The target was a DjlA N-terminal domain-containing protein from Ignavibacteriota, named for a domain it shares with the co-chaperone DjlA. Its binding site was largely helical, with a hydrophobic surface of leucine, phenylalanine and alanine side chains bordered by acidic residues.

Target sequence: MLSVLKKFLFEEEYQTSDSYQKTDNADEKKLQIAACALFIELAKADGKFTDEERIFIINHMKTCFNIDDDYANELLELAEKRVKDSVSIYEFTGKINQHFTQGQKEKLIENLWRLVFADEKMNAYEDHLMKKVSLTLNIEHKKLIEKKLLVKAELGLN

The starting design was a 65-residue minibinder that met this site with two helices.

Starting sequence: SEKSEKKERKRKKFEEMSEIMKQTRIGMKAVKKLAKAGKISKEEADERISNLMLTGILKAMNLIQ

In silico complex, binder last:
Amino acid sequence: MLSVLKKFLFEEEYQTSDSYQKTDNADEKKLQIAACALFIELAKADGKFTDEERIFIINHMKTCFNIDDDYANELLELAEKRVKDSVSIYEFTGKINQHFTQGQKEKLIENLWRLVFADEKMNAYEDHLMKKVSLTLNIEHKKLIEKKLLVKAELGLN
Amino acid sequence: SEKSEKKERKRKKFEEMSEIMKQTRIGMKAVKKLAKAGKISKEEADERISNLMLTGILKAMNLIQ
Repeated sequence: MLSVLKKFLFEEEYQTSDSYQKTDNADEKKLQIAACALFIELAKADGKFTDEERIFIINHMKTCFNIDDDYANELLELAEKRVKDSVSIYEFTGKINQHFTQGQKEKLIENLWRLVFADEKMNAYEDHLMKKVSLTLNIEHKKLIEKKLLVKAELGLN
Repeated sequence: SEKSEKKERKRKKFEEMSEIMKQTRIGMKAVKKLAKAGKISKEEADERISNLMLTGILKAMNLIQ
């Protein structure tokens, strides 16, 4: 038991030394803030953001990211500021259009099709989501369908 | 009641969003492990992580609509 704790401490020390580059912590924090903002948007979809919904978000953040109450509350406060600035699908796709090449956008579409076909929970919304994403990314309908068929063949779904 | 049904549907959407974020995080950690092991470059890992995160966000945004 004690030796396992010593190994854990050594691994934390090594990961601290990795912080000089684009670190795992930076990407993890980015996802955590985005997730929190999306939870808030979901809570606000049919009305006011309630204290009960705040508790649900904190609990989901804790289990999703294995974080404690204090950190989850800090993320929630940061995400609330971001939501006040009005985050929409068009804002996210606008940033992709600014920073992604056509090839990177096409690869994103392929990955979205893979998630849609692999995740049964998404089937009811696949058509409208993919059409909306392709339109806002300036992906031609022909290319959207081409990638759909490519992924279906890859997964053996013909 | 109708209010109870709406609350349950919203709770299920929270759970679905939570699962999307868990899978996104798992995928990102797996890519980071490959890069740490030297099996892919840092540049390739960064690209894969960005694509995974964006894909997870877009799936989650579909639940809100």

A script chose the substitutions, and each candidate was built from and compared with the best design so far, termed the incumbent. All structures and effects on binding were computed, not measured.

## Candidate 1: E19K, K22M, T55S

Predicted affinity rose with E19K, K22M and T55S. On helix 2, Thr55 had only grazed target Asn111 and Leu115, whereas Ser55 hydrogen-bonded to the backbone of target Leu108 and packed against Leu112. The smaller side chain may have let the helix settle closer. On helix 1, neither Glu19 nor Lys19 made a stable contact, and Met22 lay against target Cys64 as the lysine had. No substitution could be credited individually, and all three were carried forward in the new incumbent.

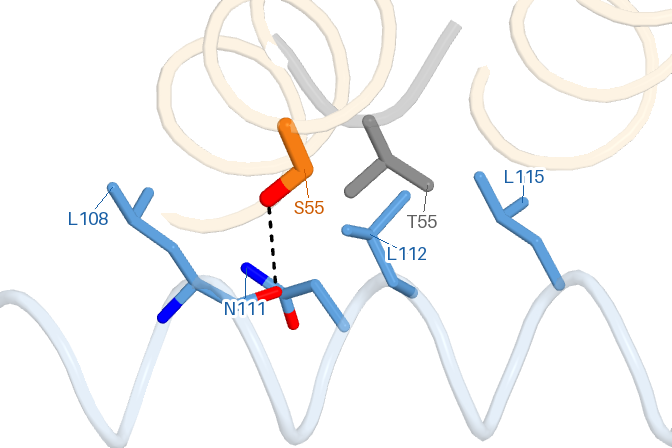
T55S is shown with the old side chain in gray, the new one in orange, and target Leu108, Asn111, Leu112 and Leu115 in blue. Dashes in these pictures mark polar contacts in a single prediction; the text counts only contacts that most of the models share.

## Candidate 2: R25N

The R25N variant ranked worse and was not kept. Arg25, on helix 1, had formed a salt bridge with target Glu28, hydrogen-bonded to the backbone of Cys64 and rested against Phe65. Asn25 touched target Leu31 and Phe65 but was apparently too short to reach the other partners. A new salt bridge from binder Lys29 to target Glu28 did not make up the difference.

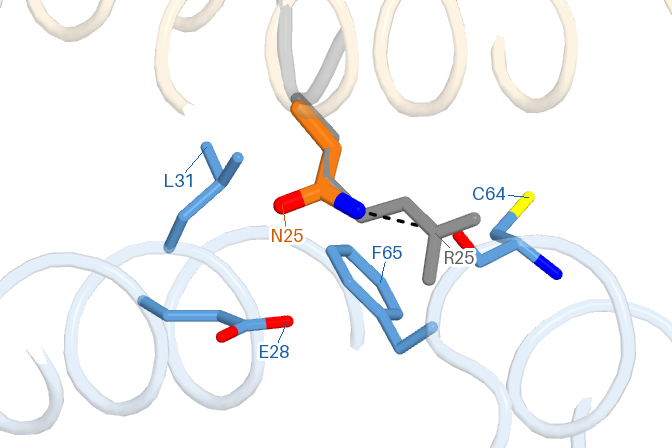
R25N is shown near target Glu28, Leu31, Cys64 and Phe65, with the old binder superimposed on the new pose.

## Candidate 3: F14Q, E15N, L52E

With F14Q, E15N and L52E, the design was predicted to bind far worse. In the incumbent, Phe14 on helix 1 filled a pocket formed by target Phe39, Leu42, Ala43, Phe56, Ile57 and His60. Binder Glu15 lay against target His60, and binder Leu52 against target Asn111 and Leu115. The variant could not be placed reliably, so its contacts were unknown, but turning two hydrophobic contact residues polar was a plausible cause.

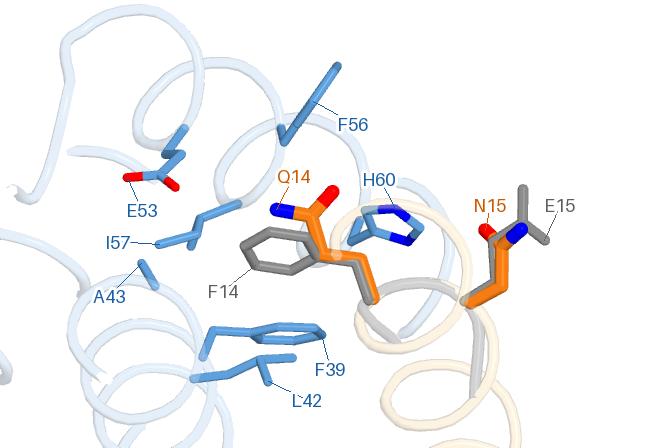
F14Q and E15N are overlaid on the incumbent's pose near target Phe39, Leu42, Phe56 and His60.

## Candidate 4: E15D, A60Y, I64L

Combining E15D, A60Y and I64L lowered predicted affinity sharply and left no dependable model of the complex. Near the end of helix 2, Ala60 had touched target Leu38, and Ile64 had contacted target Leu38, Glu41 and Leu42. A tyrosine may not have fitted in the space of an alanine methyl group. The altered branching at position 64, or the shorter acid at position 15 beside target His60, could also have contributed.

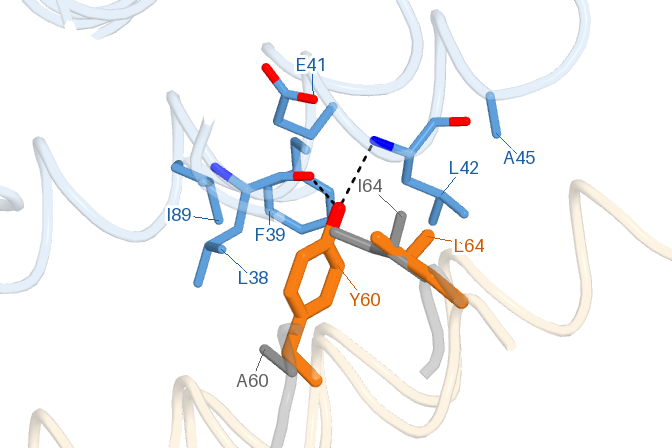
A60Y and I64L are shown with target Leu38, Glu41, Leu42 and Ile89.

## Candidate 5: E15Q, S18N, I49Q

The set E15Q, S18N and I49Q was expected to hurt binding. Ser18 on helix 1 had hydrogen-bonded to target His60, and Asn18 stayed against the ring without that bond. Gln15 and Gln49 only brushed target His60 and Asp27, respectively, where their predecessors had packed. Binder Lys32 also lost its salt bridge to target Asp27. Together these losses probably outweighed a new bridge between binder Arg11 and target Glu52.

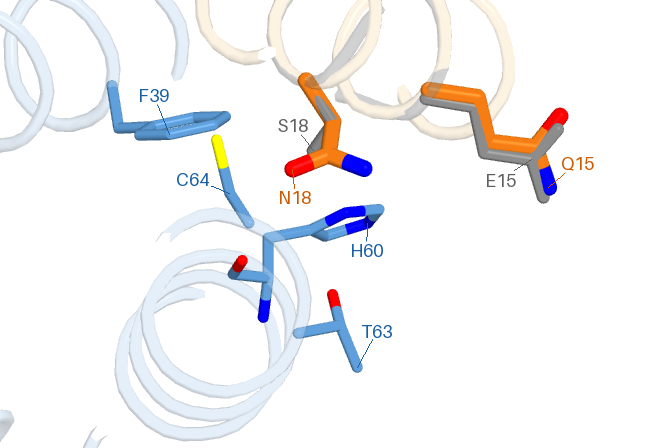
S18N and E15Q are shown beside target Phe39, His60, Thr63 and Cys64.

## Candidate 6: K13R, L52G, L58M

Predicted affinity fell with K13R, L52G and L58M. Arg13 retained the lysine's contact with target Leu42, but Gly52 gave up the packing against target Asn111 and Leu115. Leu58 had sat among target Phe92, Ile96, Leu108 and Leu137, while Met58 reached Phe92 and Val133. Thinner packing along helix 2 and the low helix propensity of glycine were reasonable explanations, although the three effects were not separated.

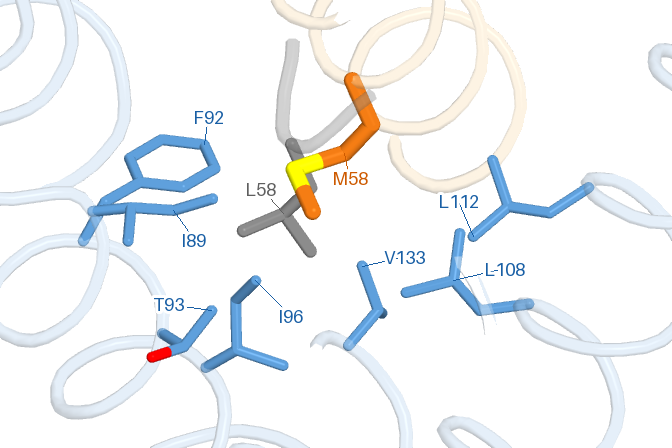
L58M is shown among target Phe92, Ile96, Leu108 and Val133.

## Candidate 7: F14N, R25A, L58M

The candidate bearing F14N, R25A and L58M ranked far worse, and its binding mode was unresolved. It lacked both the ring that had occupied the pocket around target Phe39 and the arginine that had spanned target Glu28, Cys64 and Phe65. It also altered the leucine facing target Phe92. Shortening two well-connected side chains on helix 1 probably removed much of that helix's hold.

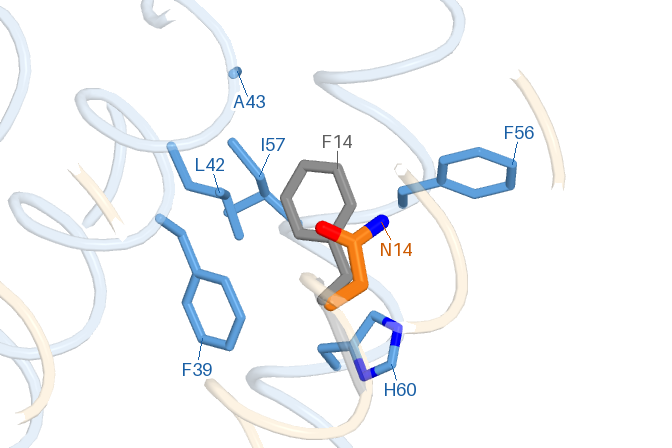
F14N is overlaid on the incumbent's pose with target Phe39, Leu42, Phe56, Ile57 and His60.

## Candidate 8: R25F

R25F left predicted affinity about the same, and the incumbent was retained. Phe25 could form neither the arginine's salt bridge nor its hydrogen bond, but it packed against target Glu28, Leu31 and Phe65, while binder Lys32 took up a salt bridge with target Glu28. Set beside R25N, this suggested that position 25 needed a side chain large enough to cover the patch more than it needed a positive charge.

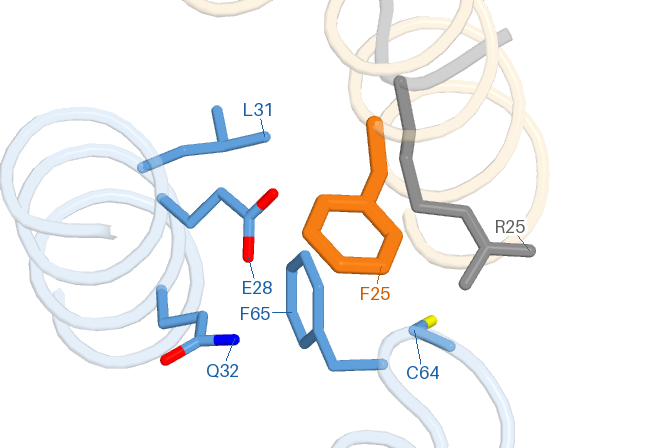
R25F is shown with target Glu28, Leu31, Cys64 and Phe65.

## Candidate 9: F14Q

F14Q alone caused a large fall in predicted affinity, and no trustworthy pose emerged. Glutamine offered a flexible, polar amide where a flat ring had lain among target Phe39, Leu42, Phe56 and Ile57. Burying an amide without hydrogen-bond partners is costly, which probably explained the result. This substitution was thus sufficient for a loss like that of candidate 3.

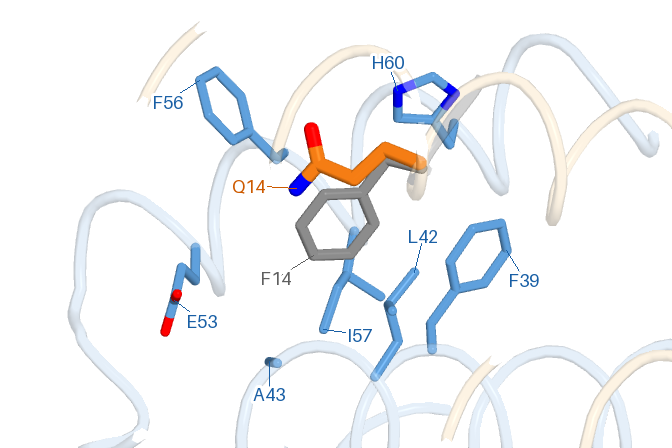
F14Q is placed on the incumbent's pose among target Phe39, Leu42, Ala43, Phe56 and Ile57.

## Candidate 10: S18Y, Q23P, N62F

Together, S18Y, Q23P and N62F ranked far worse, and the binder shifted on the target. Tyr18 lost the serine's hydrogen bond to target His60 while extending to Thr63 and Cys64. Phe62 spread onto target Ile89, Thr93, Leu129 and Thr136, but the backbone hydrogen bond with Lys132 disappeared. Pro23, like the glutamine, scarcely met the target, though a proline there could have distorted helix 1. Broader contact by the new aromatic rings did not yield a better design.

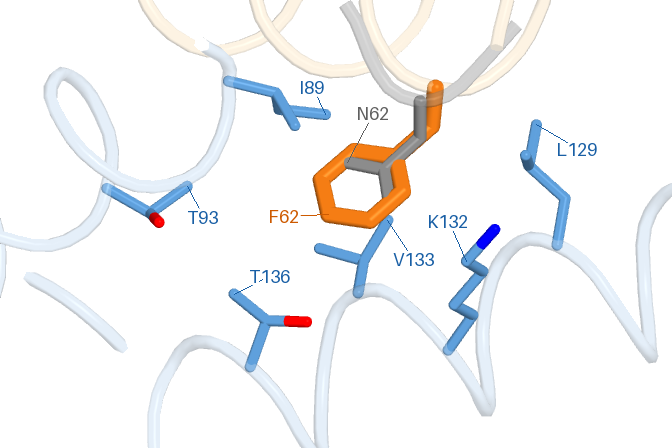
N62F is shown with target Ile89, Thr93, Leu129, Lys132, Val133 and Thr136.

## Candidate 11: K13W

The K13W variant was predicted to bind worse. On helix 1, Trp13 leaned on target Leu42 just as Lys13 had, so the bulky indole found no additional partner. Elsewhere, binder Ile57 lost contact with target Phe8, but that had also happened without penalty in candidate 8. The contacts did not clearly explain the decline.

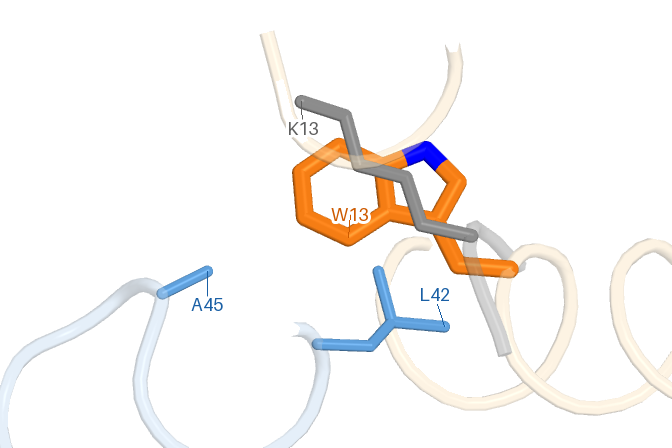
K13W is shown next to target Leu42 and Ala45.

## Candidate 12: K59L

K59L was expected to help binding and was carried forward in the new incumbent. Lys59 on helix 2 had lain against target Leu112 and Leu129 while forming a salt bridge with Glu126. Leu59 kept both hydrophobic contacts, and binder Lys19, introduced in candidate 1, now paired with target Glu126. The gain probably came from placing a fully nonpolar side chain between two leucines while another residue satisfied the nearby acid. It came despite the loss of the hydrogen bond from binder Ser55 to target Leu108.

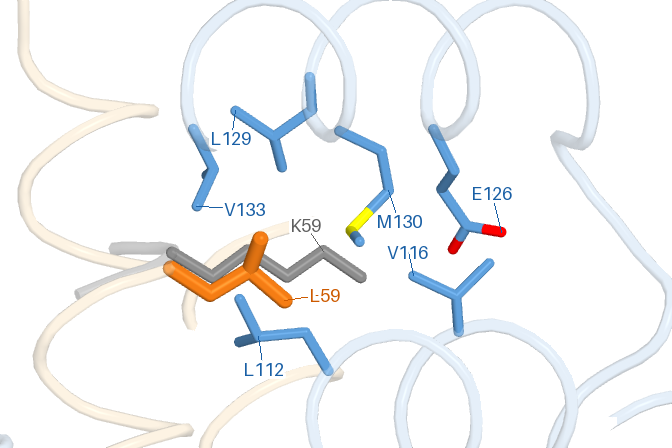
K59L is shown among target Leu112, Val116, Glu126 and Leu129.

## Candidate 13: K7R

K7R ranked level with the incumbent and was not adopted. Lys7, near the start of helix 1, had formed a salt bridge with target Glu52, whereas Arg7 made only glancing contact with it. The ion pair appeared to contribute little, as is common at the edge of an interface where water competes for charged groups.

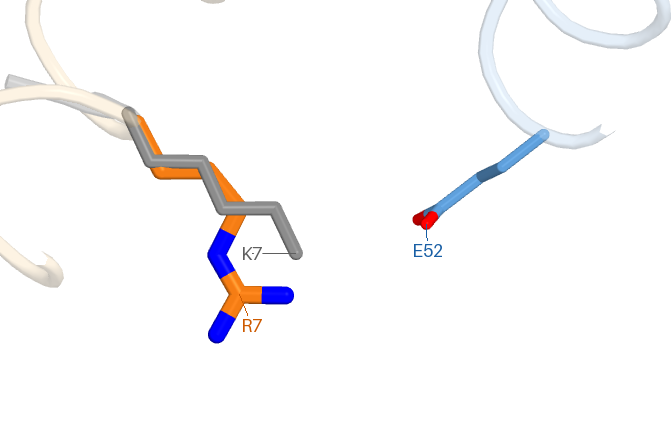
K7R is shown opposite target Glu52.

## Candidate 14: M17L, K19I, Q23L

Predicted affinity dropped steeply with M17L, K19I and Q23L, and the complex could not be modelled with confidence. In the incumbent, Lys19 formed salt bridges with target Asp119 and Glu126 and a hydrogen bond to the backbone of Lys121, none of which an isoleucine side chain could supply. Binder Met17 had fitted against target Leu38, Phe39 and Leu42, and binder Gln23 against target Ala118. Unpaired target acids or a poorer fit of the branched leucines could each have been responsible.

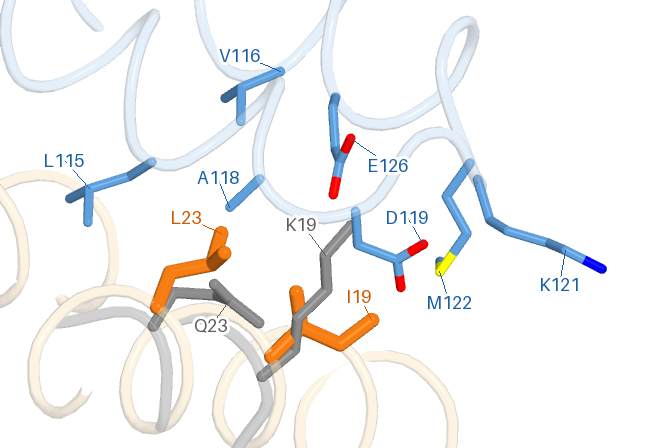
K19I and Q23L are overlaid on the incumbent's pose near target Ala118, Asp119, Lys121 and Glu126.

## Candidate 15: F14W

With F14W, the design ranked worse. Trp14 contacted the same target pocket residues as Phe14, but binder Lys7 lost its salt bridge to target Glu52, and binder Arg11 no longer rested on target Phe56. The larger ring may have nudged the start of helix 1 away. An aromatic replacement preserved the binding mode where glutamine had not, yet phenylalanine seemed the closer fit.

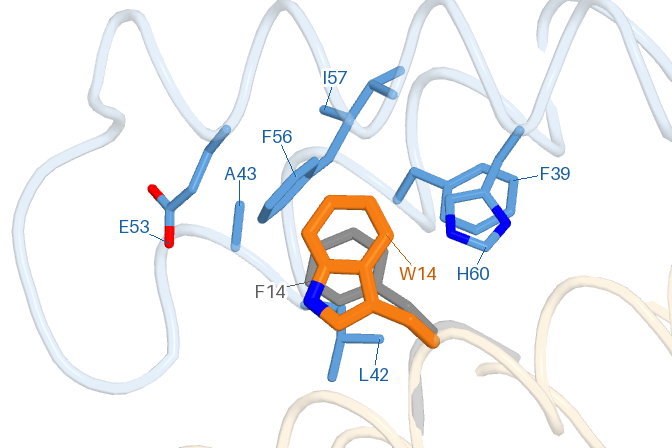
F14W is shown among target Phe39, Leu42, Phe56, Ile57 and His60.

## Candidate 16: K7A

K7A made no appreciable difference to predicted binding, and the incumbent stood. The salt bridge to target Glu52 vanished, and Ala7 had no persistent contact in its place. This agreed with K7R in suggesting that the ion pair was dispensable.

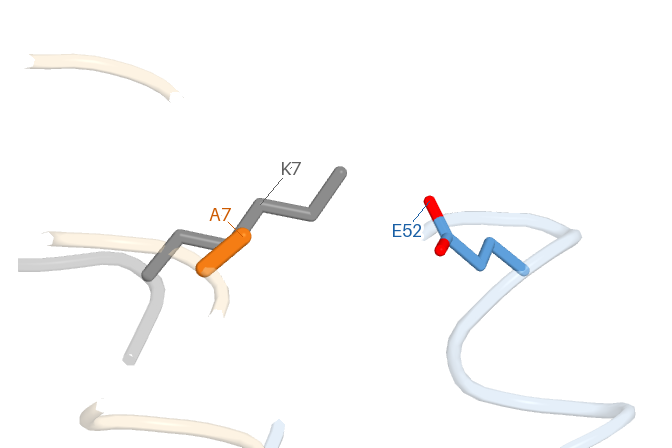
K7A is shown with target Glu52.

## Candidate 17: F14V, S18L, S55L

The combination of F14V, S18L and S55L was predicted to bind far worse and gave no credible bound structure. Valine was hydrophobic but probably too small for the pocket that Phe14 had filled. Leu18 could not reproduce the serine's hydrogen bond to target His60, and Leu55 added bulk where a serine had already touched target Leu112. Their separate contributions remained unknown.

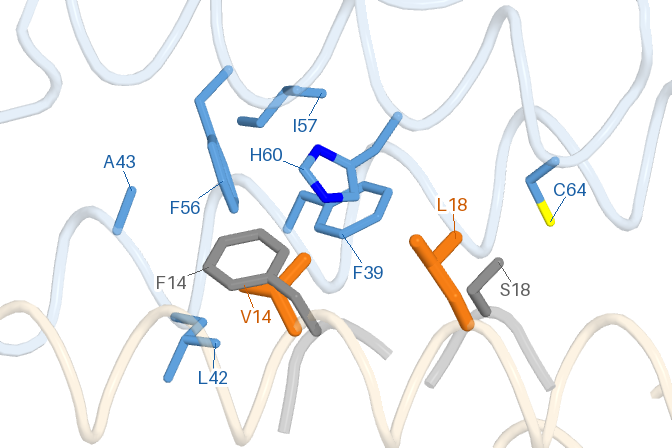
F14V and S18L are overlaid on the incumbent's pose near target Phe39, Phe56, His60 and Cys64.

## Final design and target preferences

Candidate 12 was the best design overall, carrying E19K, K22M, T55S and K59L. It ranked far better than the starting design, and its interface was predicted with confidence.

Final sequence: SEKSEKKERKRKKFEEMSKIMMQTRIGMKAVKKLAKAGKISKEEADERISNLMLSGILLAMNLIQ

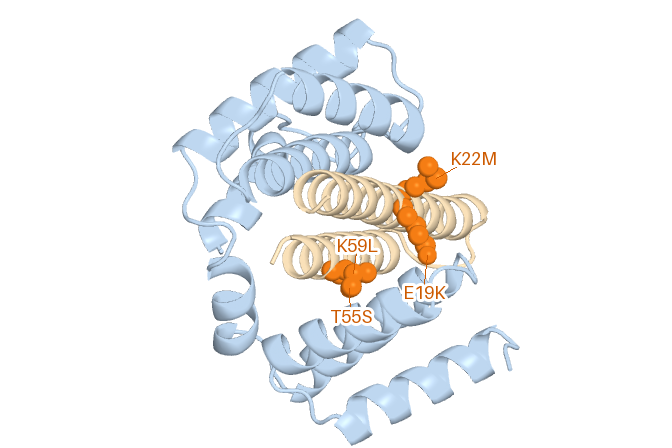
The final complex is shown with the target in pale blue, the binder in pale orange, and side chains that differ from the start as orange spheres.

On helix 1, the predictions most clearly favored phenylalanine at position 14, in the pocket around target Phe39 and Phe56. Position 25 called for a large side chain, arginine or phenylalanine, against target Glu28 and Phe65. Evidence from combined substitutions also supported a small hydrogen-bonding serine at position 18, beside target His60, and a lysine at position 19, facing target Asp119 and Glu126. Position 7 tolerated both replacements tried.

On helix 2, the predictions favored leucine over lysine at position 59, between target Leu112 and Leu129. Less directly, they supported leucines at positions 52 and 58 and small residues at positions 55 and 60. They disfavored polar or oversized residues at position 14, asparagine at position 25 and tryptophan at position 13. Combinations that put proline or glycine into a helix, or bulky side chains in place of small contacting ones, were also predicted to weaken binding.